# Reading a nanobody interface with an Alternaria NodB homology domain protein

Our starting design is a 126-residue nanobody that meets its target, a NodB homology domain-containing protein from Alternaria, through CDR2 and CDR3. The structures and binding effects here are a model's predictions, presumably reasonable guesses, and none is measured.

Target, possibly a single domain: MSDSNHLGVPMCLEEFGLACDGSKWPPGFNTSATPRPRLGDVPYGKKFRSCTVENKLALTYDDGPSQWTPDLLDILKEHDAKATFFVSGIKLYDDLVNHRSEKTPAIIRRMYNEGHQIAGHTWSHPDMDQLDSQQRRHELIKGEIGFVDILGFFPTYMRPPYNICGAECQTDVGELGYHVVSVEAPAISQMA

Starting nanobody: EVQLLESGGGLVQAGDSLRLSCAASGRIFNNFIIGWFRQAPGKEREFVAAIGLFGDFTYYADSVKGRFTISRDNAKNTVYLQMNSLKPEDTAIYYCAAFLFRMGFSPDSPDDYDYWGQGTQVTVSS

Backbone model:
Amino acid sequence: MSDSNHLGVPMCLEEFGLACDGSKWPPGFNTSATPRPRLGDVPYGKKFRSCTVENKLALTYDDGPSQWTPDLLDILKEHDAKATFFVSGIKLYDDLVNHRSEKTPAIIRRMYNEGHQIAGHTWSHPDMDQLDSQQRRHELIKGEIGFVDILGFFPTYMRPPYNICGAECQTDVGELGYHVVSVEAPAISQMA
Amino acid sequence: EVQLLESGGGLVQAGDSLRLSCAASGRIFNNFIIGWFRQAPGKEREFVAAIGLFGDFTYYADSVKGRFTISRDNAKNTVYLQMNSLKPEDTAIYYCAAFLFRMGFSPDSPDDYDYWGQGTQVTVSS
């Protein structure tokens, strides 16, 4: 069970042991000093809707990985369809923080190897507008450490939990080089 | 700035093995993704293999999967390409390349790599 306060930020109650998974840092390469070049035409930090390919809708999923994700990947493969998966650190705690399995990393590697896009959905799935700037940066950096541990790289796209990312959030995530993807679906000229 | 020097190329027969080395000098090697590319006469440079910062992630072109293995020794600033079951189609100049790790990594794109070695010739006879 995640330890969350009323502001959507995980609260660590250290006297109760492992209740603080969202407040812990995954092990691995700290990406905070990693260069973040600004490439392409897609805005940094500003929210935009999912890209469309000619006469097609972009497929996106926020709840993965779960025990059902392999079945979804089978279906996508049968139909020669590609999707974007916005991965939250909540699904990674048992693997990266608690070291109880390798199931979720394997599913994420399969997503990449089968041609799907992987993108961030924060580490503890908070309301990003209830965080200060350091907390927002930590939410992204923790996720990046996890992605590097699983894939050897980290994504440039993220979708904020609850679709909530106001001006301060957009400034912070933009400074970290992120393109922010909304759940609403008006056309955007391109995705980079 | 990083300087890369490939070694270990040569002439071998089909079915033989070779081990290429890429020795790096200069700035901190540990911050670079290292890739191997090859170029046969009259062809464009093609991706062979890449290895992540800690050696825990490897990527291979389909044409070499199962035959080639990339590894790195960060203490020696060296990356290795073990090439087994060599075929005449593997004949090429092999280049090692270094990519300063950054957001937006693409292991199989030569345009992403910042530094390149001079190359070492591998020739596989029938």

Numbering is sequential along each chain, with no antibody scheme applied. In CDR2, Leu53 and Phe54 rest on target Phe29, Phe57 covers target Asp149 to Gly152, and Tyr59 meets target Tyr112 and Leu151. In CDR3, Phe101, Arg102, Met103 and Phe105 lie against target loops that include Pro35, Phe153 and Phe154. Every change is made to the nanobody, on the best design so far.

## 1. Phe105 to Trp

Phe105 in CDR3 rests on target Phe153. In what direction, if any, would Trp move binding?

Predicted binding stays about level, so we keep Phe. Trp meets the same target ring, and its extra surface apparently adds little.

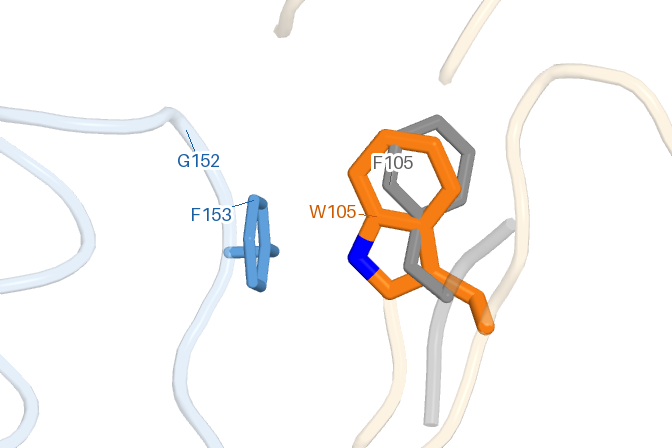
Phe105 to Trp beside target Gly152 and Phe153, with the old side chain gray, the new one orange and target residues blue. Only one of the repeated predictions is pictured each time, with dashes for its possible hydrogen bonds; the text follows the consensus of the predictions, so the two can differ.

## 2. Met103 to Pro

Met103 in CDR3 touches target Arg36, Phe154, Thr156, Gly177 and Tyr178, and hydrogen-bonds backbone to backbone with target Pro35. Is Pro a favorable change?

No, it is predicted to be highly unfavorable, and the model cannot place the binder reliably. Proline lacks both methionine's reach and a backbone NH, and either loss could matter.

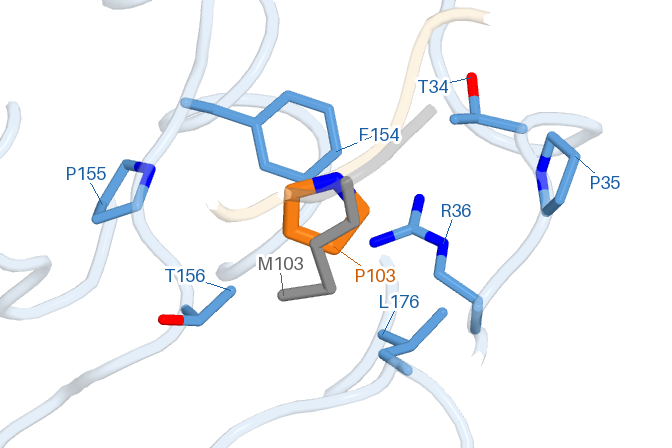
Met103 to Pro, with target Thr34 to Arg36, Phe154 to Thr156, and Leu176.

## 3. Pro107 to Asp

Pro107 in CDR3 only grazes target Tyr112. How does Asp change binding?

It erodes predicted binding severely, leaving no dependable pose. So faint a contact hardly explains that; perhaps proline's rigid ring shapes the loop.

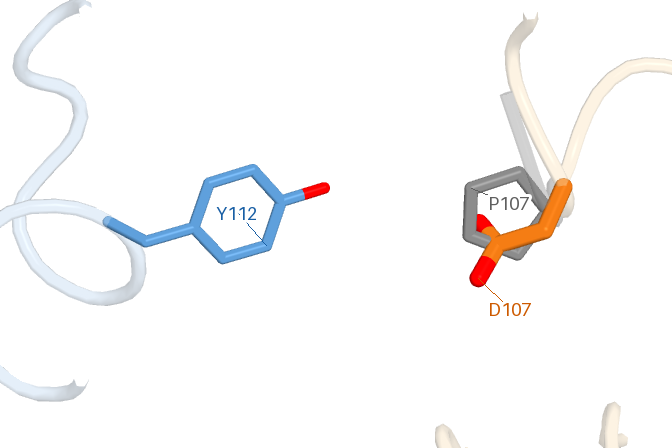
Pro107 to Asp, overlaid on the earlier pose near target Tyr112.

## 4. Arg102 to Thr

Arg102 in CDR3 lies against target Pro35 and Pro37. Which way does Thr push binding?

Steeply downward in the prediction, with the binder's placement uncertain. Threonine branches right beside the backbone, which may crowd this stretch of loop.

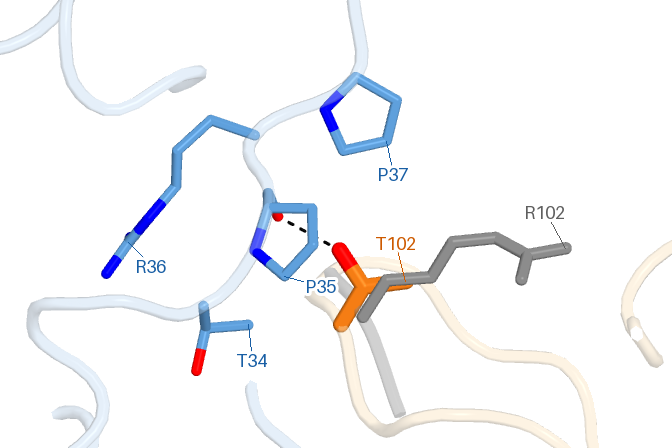
Arg102 to Thr, with target Thr34 to Pro37.

## 5. Arg102 to Gly

Take the same Arg102, resting on the target's two prolines. Would you expect Gly to loosen the hold?

No, the predicted hold tightens, and this becomes the best design so far. The pose shifts, and Gly102 makes a backbone-to-backbone hydrogen bond with target Phe154. Asn31, Ile33 and Leu53 gain target Phe29, Gly152 and Leu151 respectively, while Leu53, Phe57 and Phe101 lose target Phe29, Gly152 and Thr34. Flexible and without a side chain, glycine probably lets the backbones draw together.

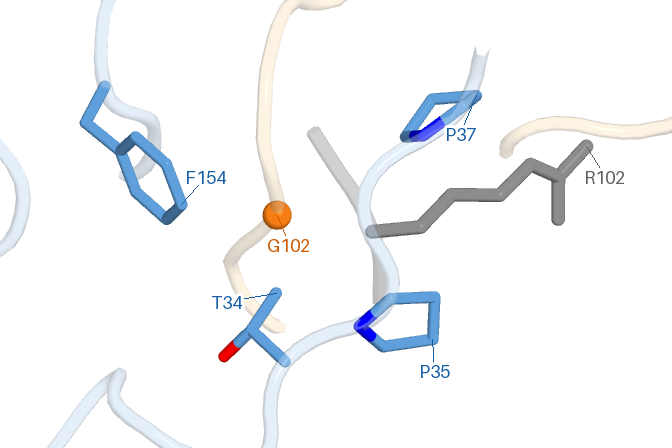
Arg102 to Gly, with target Thr34, Pro35, Pro37 and Phe154.

## 6. Ile33 to Asn

Ile33 in CDR1 now sits against target Gly152. Is the Asn variant a tighter or looser binder than the best design so far?

Much looser, the model predicts. Asn barely reaches target Leu151 and Gly152, and Asn31, Leu53 and Phe54 lose contacts too. A polar amide seems a poor substitute for hydrocarbon on this patch.

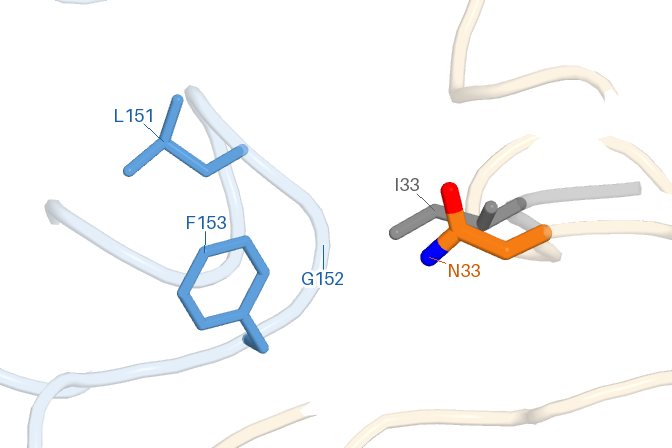
Ile33 to Asn, with target Leu151, Gly152 and Phe153.

## 7. Asp56 to His

Asp56 in CDR2 forms a salt bridge with target Arg109 and a hydrogen bond, involving backbone, with target Asn113. Where would His take binding, if anywhere?

Far downward, by prediction, and no trustworthy pose emerges. Histidine has no negative charge to offer the arginine, a likely cause.

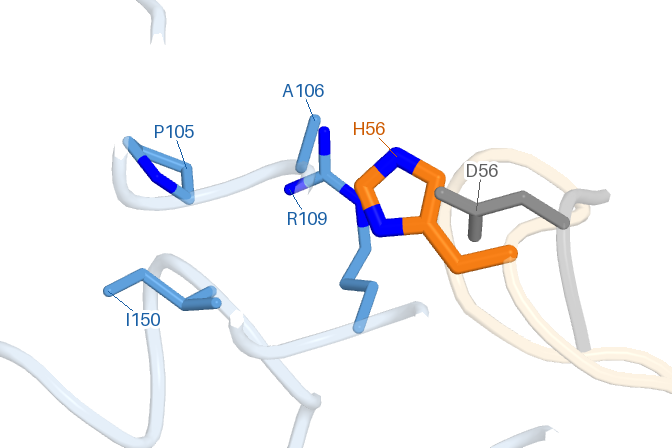
Asp56 to His, overlaid on the earlier pose with target Pro105, Ala106, Arg109 and Ile150.

## 8. Asp56 to Glu

Asp56 still pairs with target Arg109 and bonds to target Asn113. Could we call Glu favorable?

It is predicted to be neutral, so Asp stays. Glu keeps the salt bridge but drops the bond to Asn113, suggesting that charge matters more than exact length.

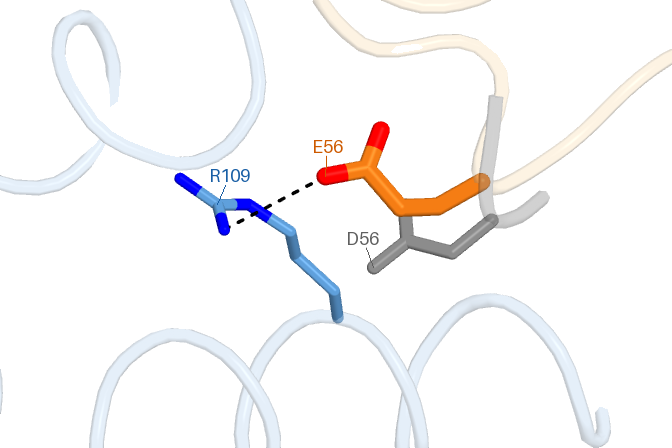
Asp56 to Glu beside target Arg109.

## 9. Asp56 to Asn

What happens to binding if Asp56, the partner of target Arg109, becomes Asn?

Computed binding erodes badly. Asn only brushes the arginine; Pro107 gains contact with target Tyr112, but Tyr59 loses its hydrogen bond there, and Leu53 and Phe54 lose contacts. Since Asn is nearly Asp's shape, the missing charge is the probable reason.

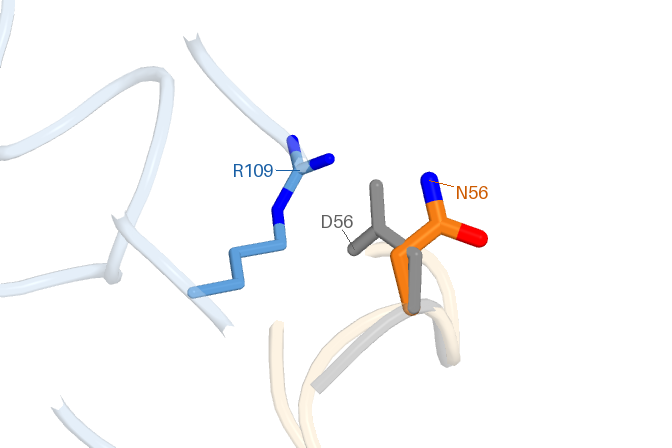
Asp56 to Asn near target Arg109, with the old binder overlaid on the new pose.

## 10. Phe105 to Trp, with Gly102 present

Phe105 still leans on target Phe153. In which direction does Trp push binding now?

Sharply downward in the model, which finds no convincing pose. The same change was neutral alongside Arg102, so the shifted pose may leave less room for a larger ring.

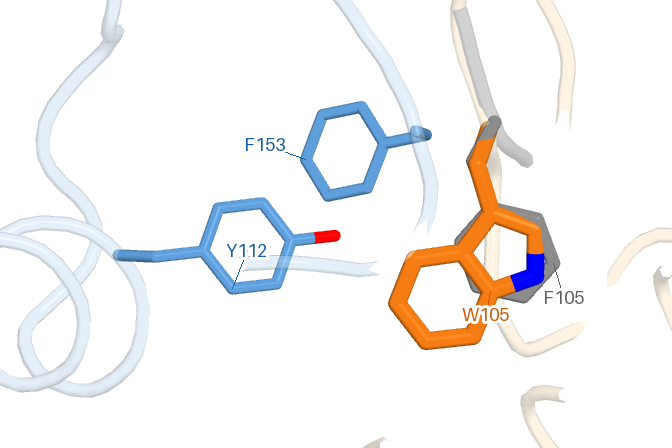
Phe105 to Trp, with target Tyr112 and Phe153.

## 11. Gly104 to Ser

Gly104 in CDR3 shares a backbone hydrogen bond with target Phe154. Should we expect Ser to loosen the grip?

Yes, the predicted grip loosens greatly, and the pose becomes uncertain. Even a small side chain may obstruct the close approach of the backbones.

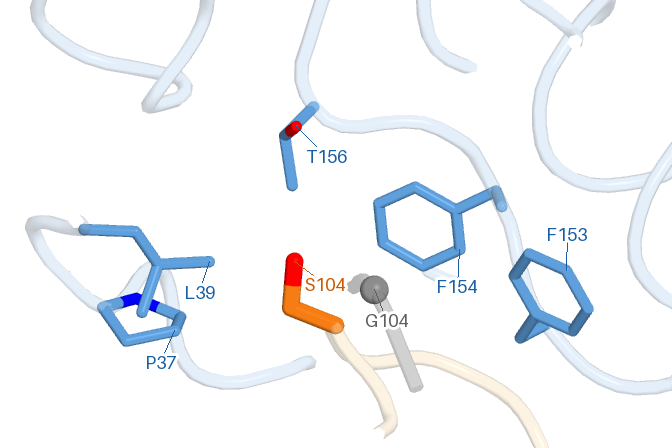
Gly104 to Ser, overlaid on the earlier pose with target Pro37, Leu39, Phe153, Phe154 and Thr156.

## 12. Gly104 to Leu

Suppose Gly104, bonded to the backbone of target Phe154, becomes Leu. Is that variant tighter or looser?

Far looser, as modelled, again without a reliable placement. Leucine could suit the target's nearby aromatic rings chemically, but there is probably no space for it.

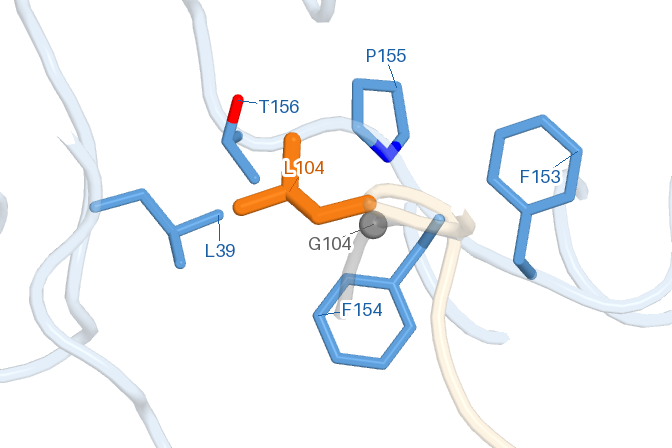
Gly104 to Leu, overlaid on the earlier pose with target Leu39 and Phe153 to Thr156.

## 13. Asn31 to Trp

Asn31 in CDR1 touches target Phe29. Would Trp move binding, and which way?

Predicted binding moves down, and Asn stays. Trp still touches Phe29, so the contacts do not explain the decline.

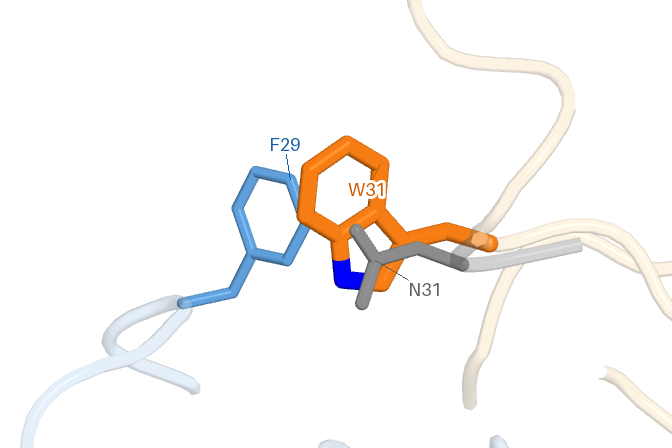
Asn31 to Trp beside target Phe29.

## 14. Gly104 to Tyr

Return to Gly104 and its backbone bond with target Phe154. Is Tyr a favorable replacement?

No, the prediction is strongly unfavorable and yields no credible pose. Small, aliphatic and aromatic replacements all fare alike, pointing to a need for glycine's compactness or backbone freedom.

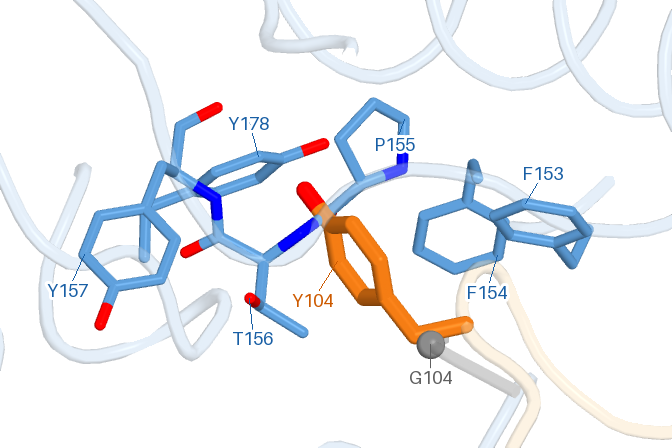
Gly104 to Tyr, overlaid on the earlier pose with target Phe153 to Tyr157, and Tyr178.

## 15. Phe54 to Gln

Phe54 in CDR2 now lies against target Arg109. What does Gln do to binding?

It leaves predicted binding roughly as is, and we retain Phe. Gln scarcely touches the arginine, so the ring's contact there seems to contribute little.

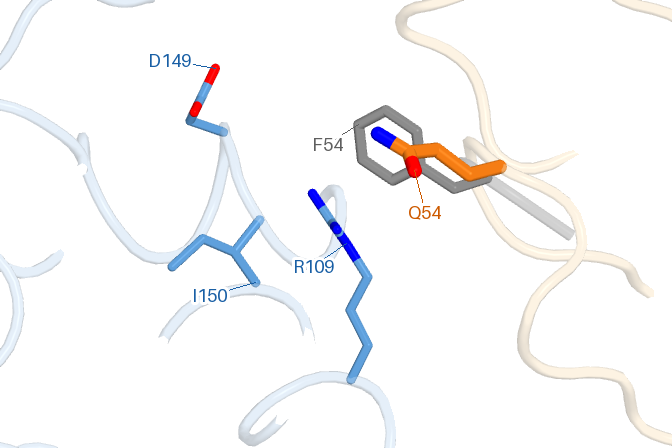
Phe54 to Gln, with target Arg109, Asp149 and Ile150.

## 16. Gly102 to Val

Gly102 hydrogen-bonds to the backbone of target Phe154. Where does Val push binding?

A long way down in the prediction, with no secure pose. Like threonine, valine branches next to the backbone and may keep the chains apart.

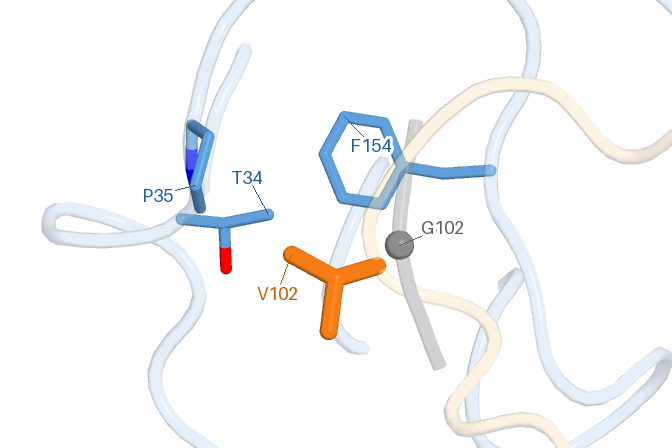
Gly102 to Val, overlaid on the earlier pose with target Thr34, Pro35 and Phe154.

## 17. Phe101 to Ala

Phe101 in CDR3 contacts target Phe29, Thr31 and Val148. Would you expect Ala to loosen the hold?

No, the predicted hold is much tighter, making this the best design so far. Ala keeps target Phe29 and Val148. Ile33 and Phe57 gain target Phe153, and Phe54 trades target Arg109 for Asp149, while Leu53 loses target Leu151 and Phe57 loses target Asn113. The bulky ring may have kept the surrounding loops from settling.

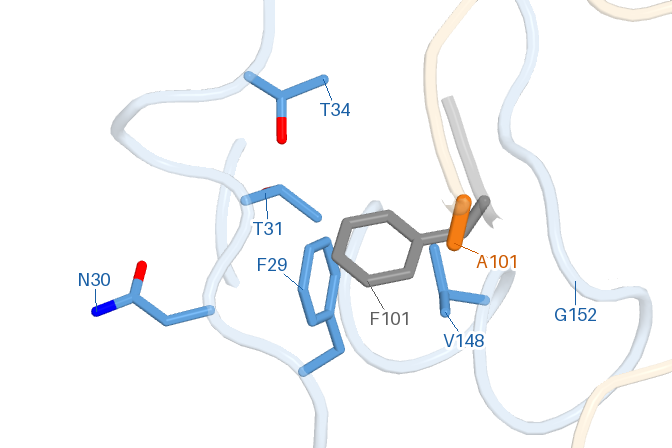
Phe101 to Ala, with target Phe29 to Thr31, Thr34, Val148 and Gly152.

## 18. Gly102 to Asp

With Ala101 beside it, Gly102 still bonds to the backbone of target Phe154. Is the Asp variant tighter or looser?

It is predicted to be far looser, and its pose is unresolved. Asp probably brings crowding, along with a charge, where the backbones meet.

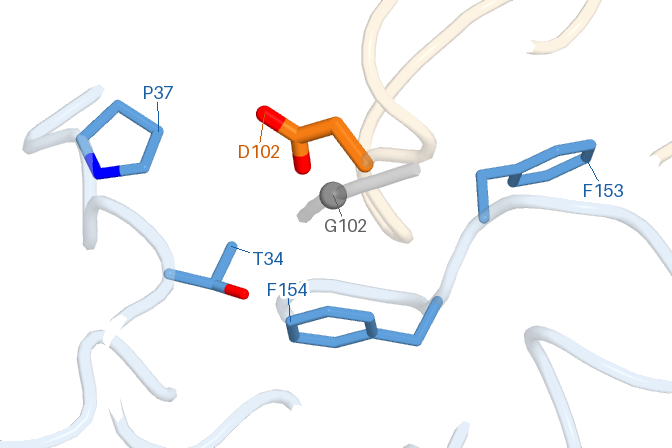
Gly102 to Asp, overlaid on the earlier pose with target Thr34, Pro37, Phe153 and Phe154.

## What this target wants

The best design overall carries Arg102 to Gly and Phe101 to Ala. It is predicted to bind far better than the start, with a confidently modelled interface.

Final nanobody: EVQLLESGGGLVQAGDSLRLSCAASGRIFNNFIIGWFRQAPGKEREFVAAIGLFGDFTYYADSVKGRFTISRDNAKNTVYLQMNSLKPEDTAIYYCAAFLAGMGFSPDSPDDYDYWGQGTQVTVSS

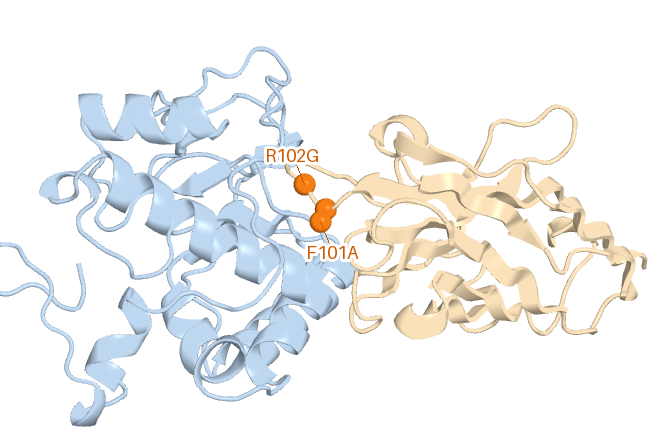
The whole final complex, target pale blue and binder pale orange, with side chains that differ from the start as orange spheres.

The predictions favor a CDR3 that lies close against the target's loop around Phe154. That means small Ala at 101 and glycines at 102 and 104, both bonding to that residue's backbone. Between them, long, flexible Met103 reaches target Arg36, Pro37, Phe154 to Thr156, Gly177 and Tyr178, though only Pro was tried in its place.

Around target Phe153, they favor keeping the nonpolar Ile33, Phe105 and Pro107. Phe57 joins them and, with Tyr59, meets the target helix at Tyr112, although neither was varied. Position 56 seems to want an acid facing target Arg109, with a caveat: in the final model Asp56 touches that arginine without a salt bridge and lies near the like-charged target Glu102. Position 54 appears more forgiving, at least before Ala101 is introduced.

The predictions argue against any side chain at 104, Thr, Val or Asp at 102, Pro at 103, Asp at 107, Asn at 33 and losing the charge at 56. They also disfavor large rings at 31 and 101, and Trp at 105 once Gly102 is present. At this site they favor leaving room for a close backbone fit over adding bulk.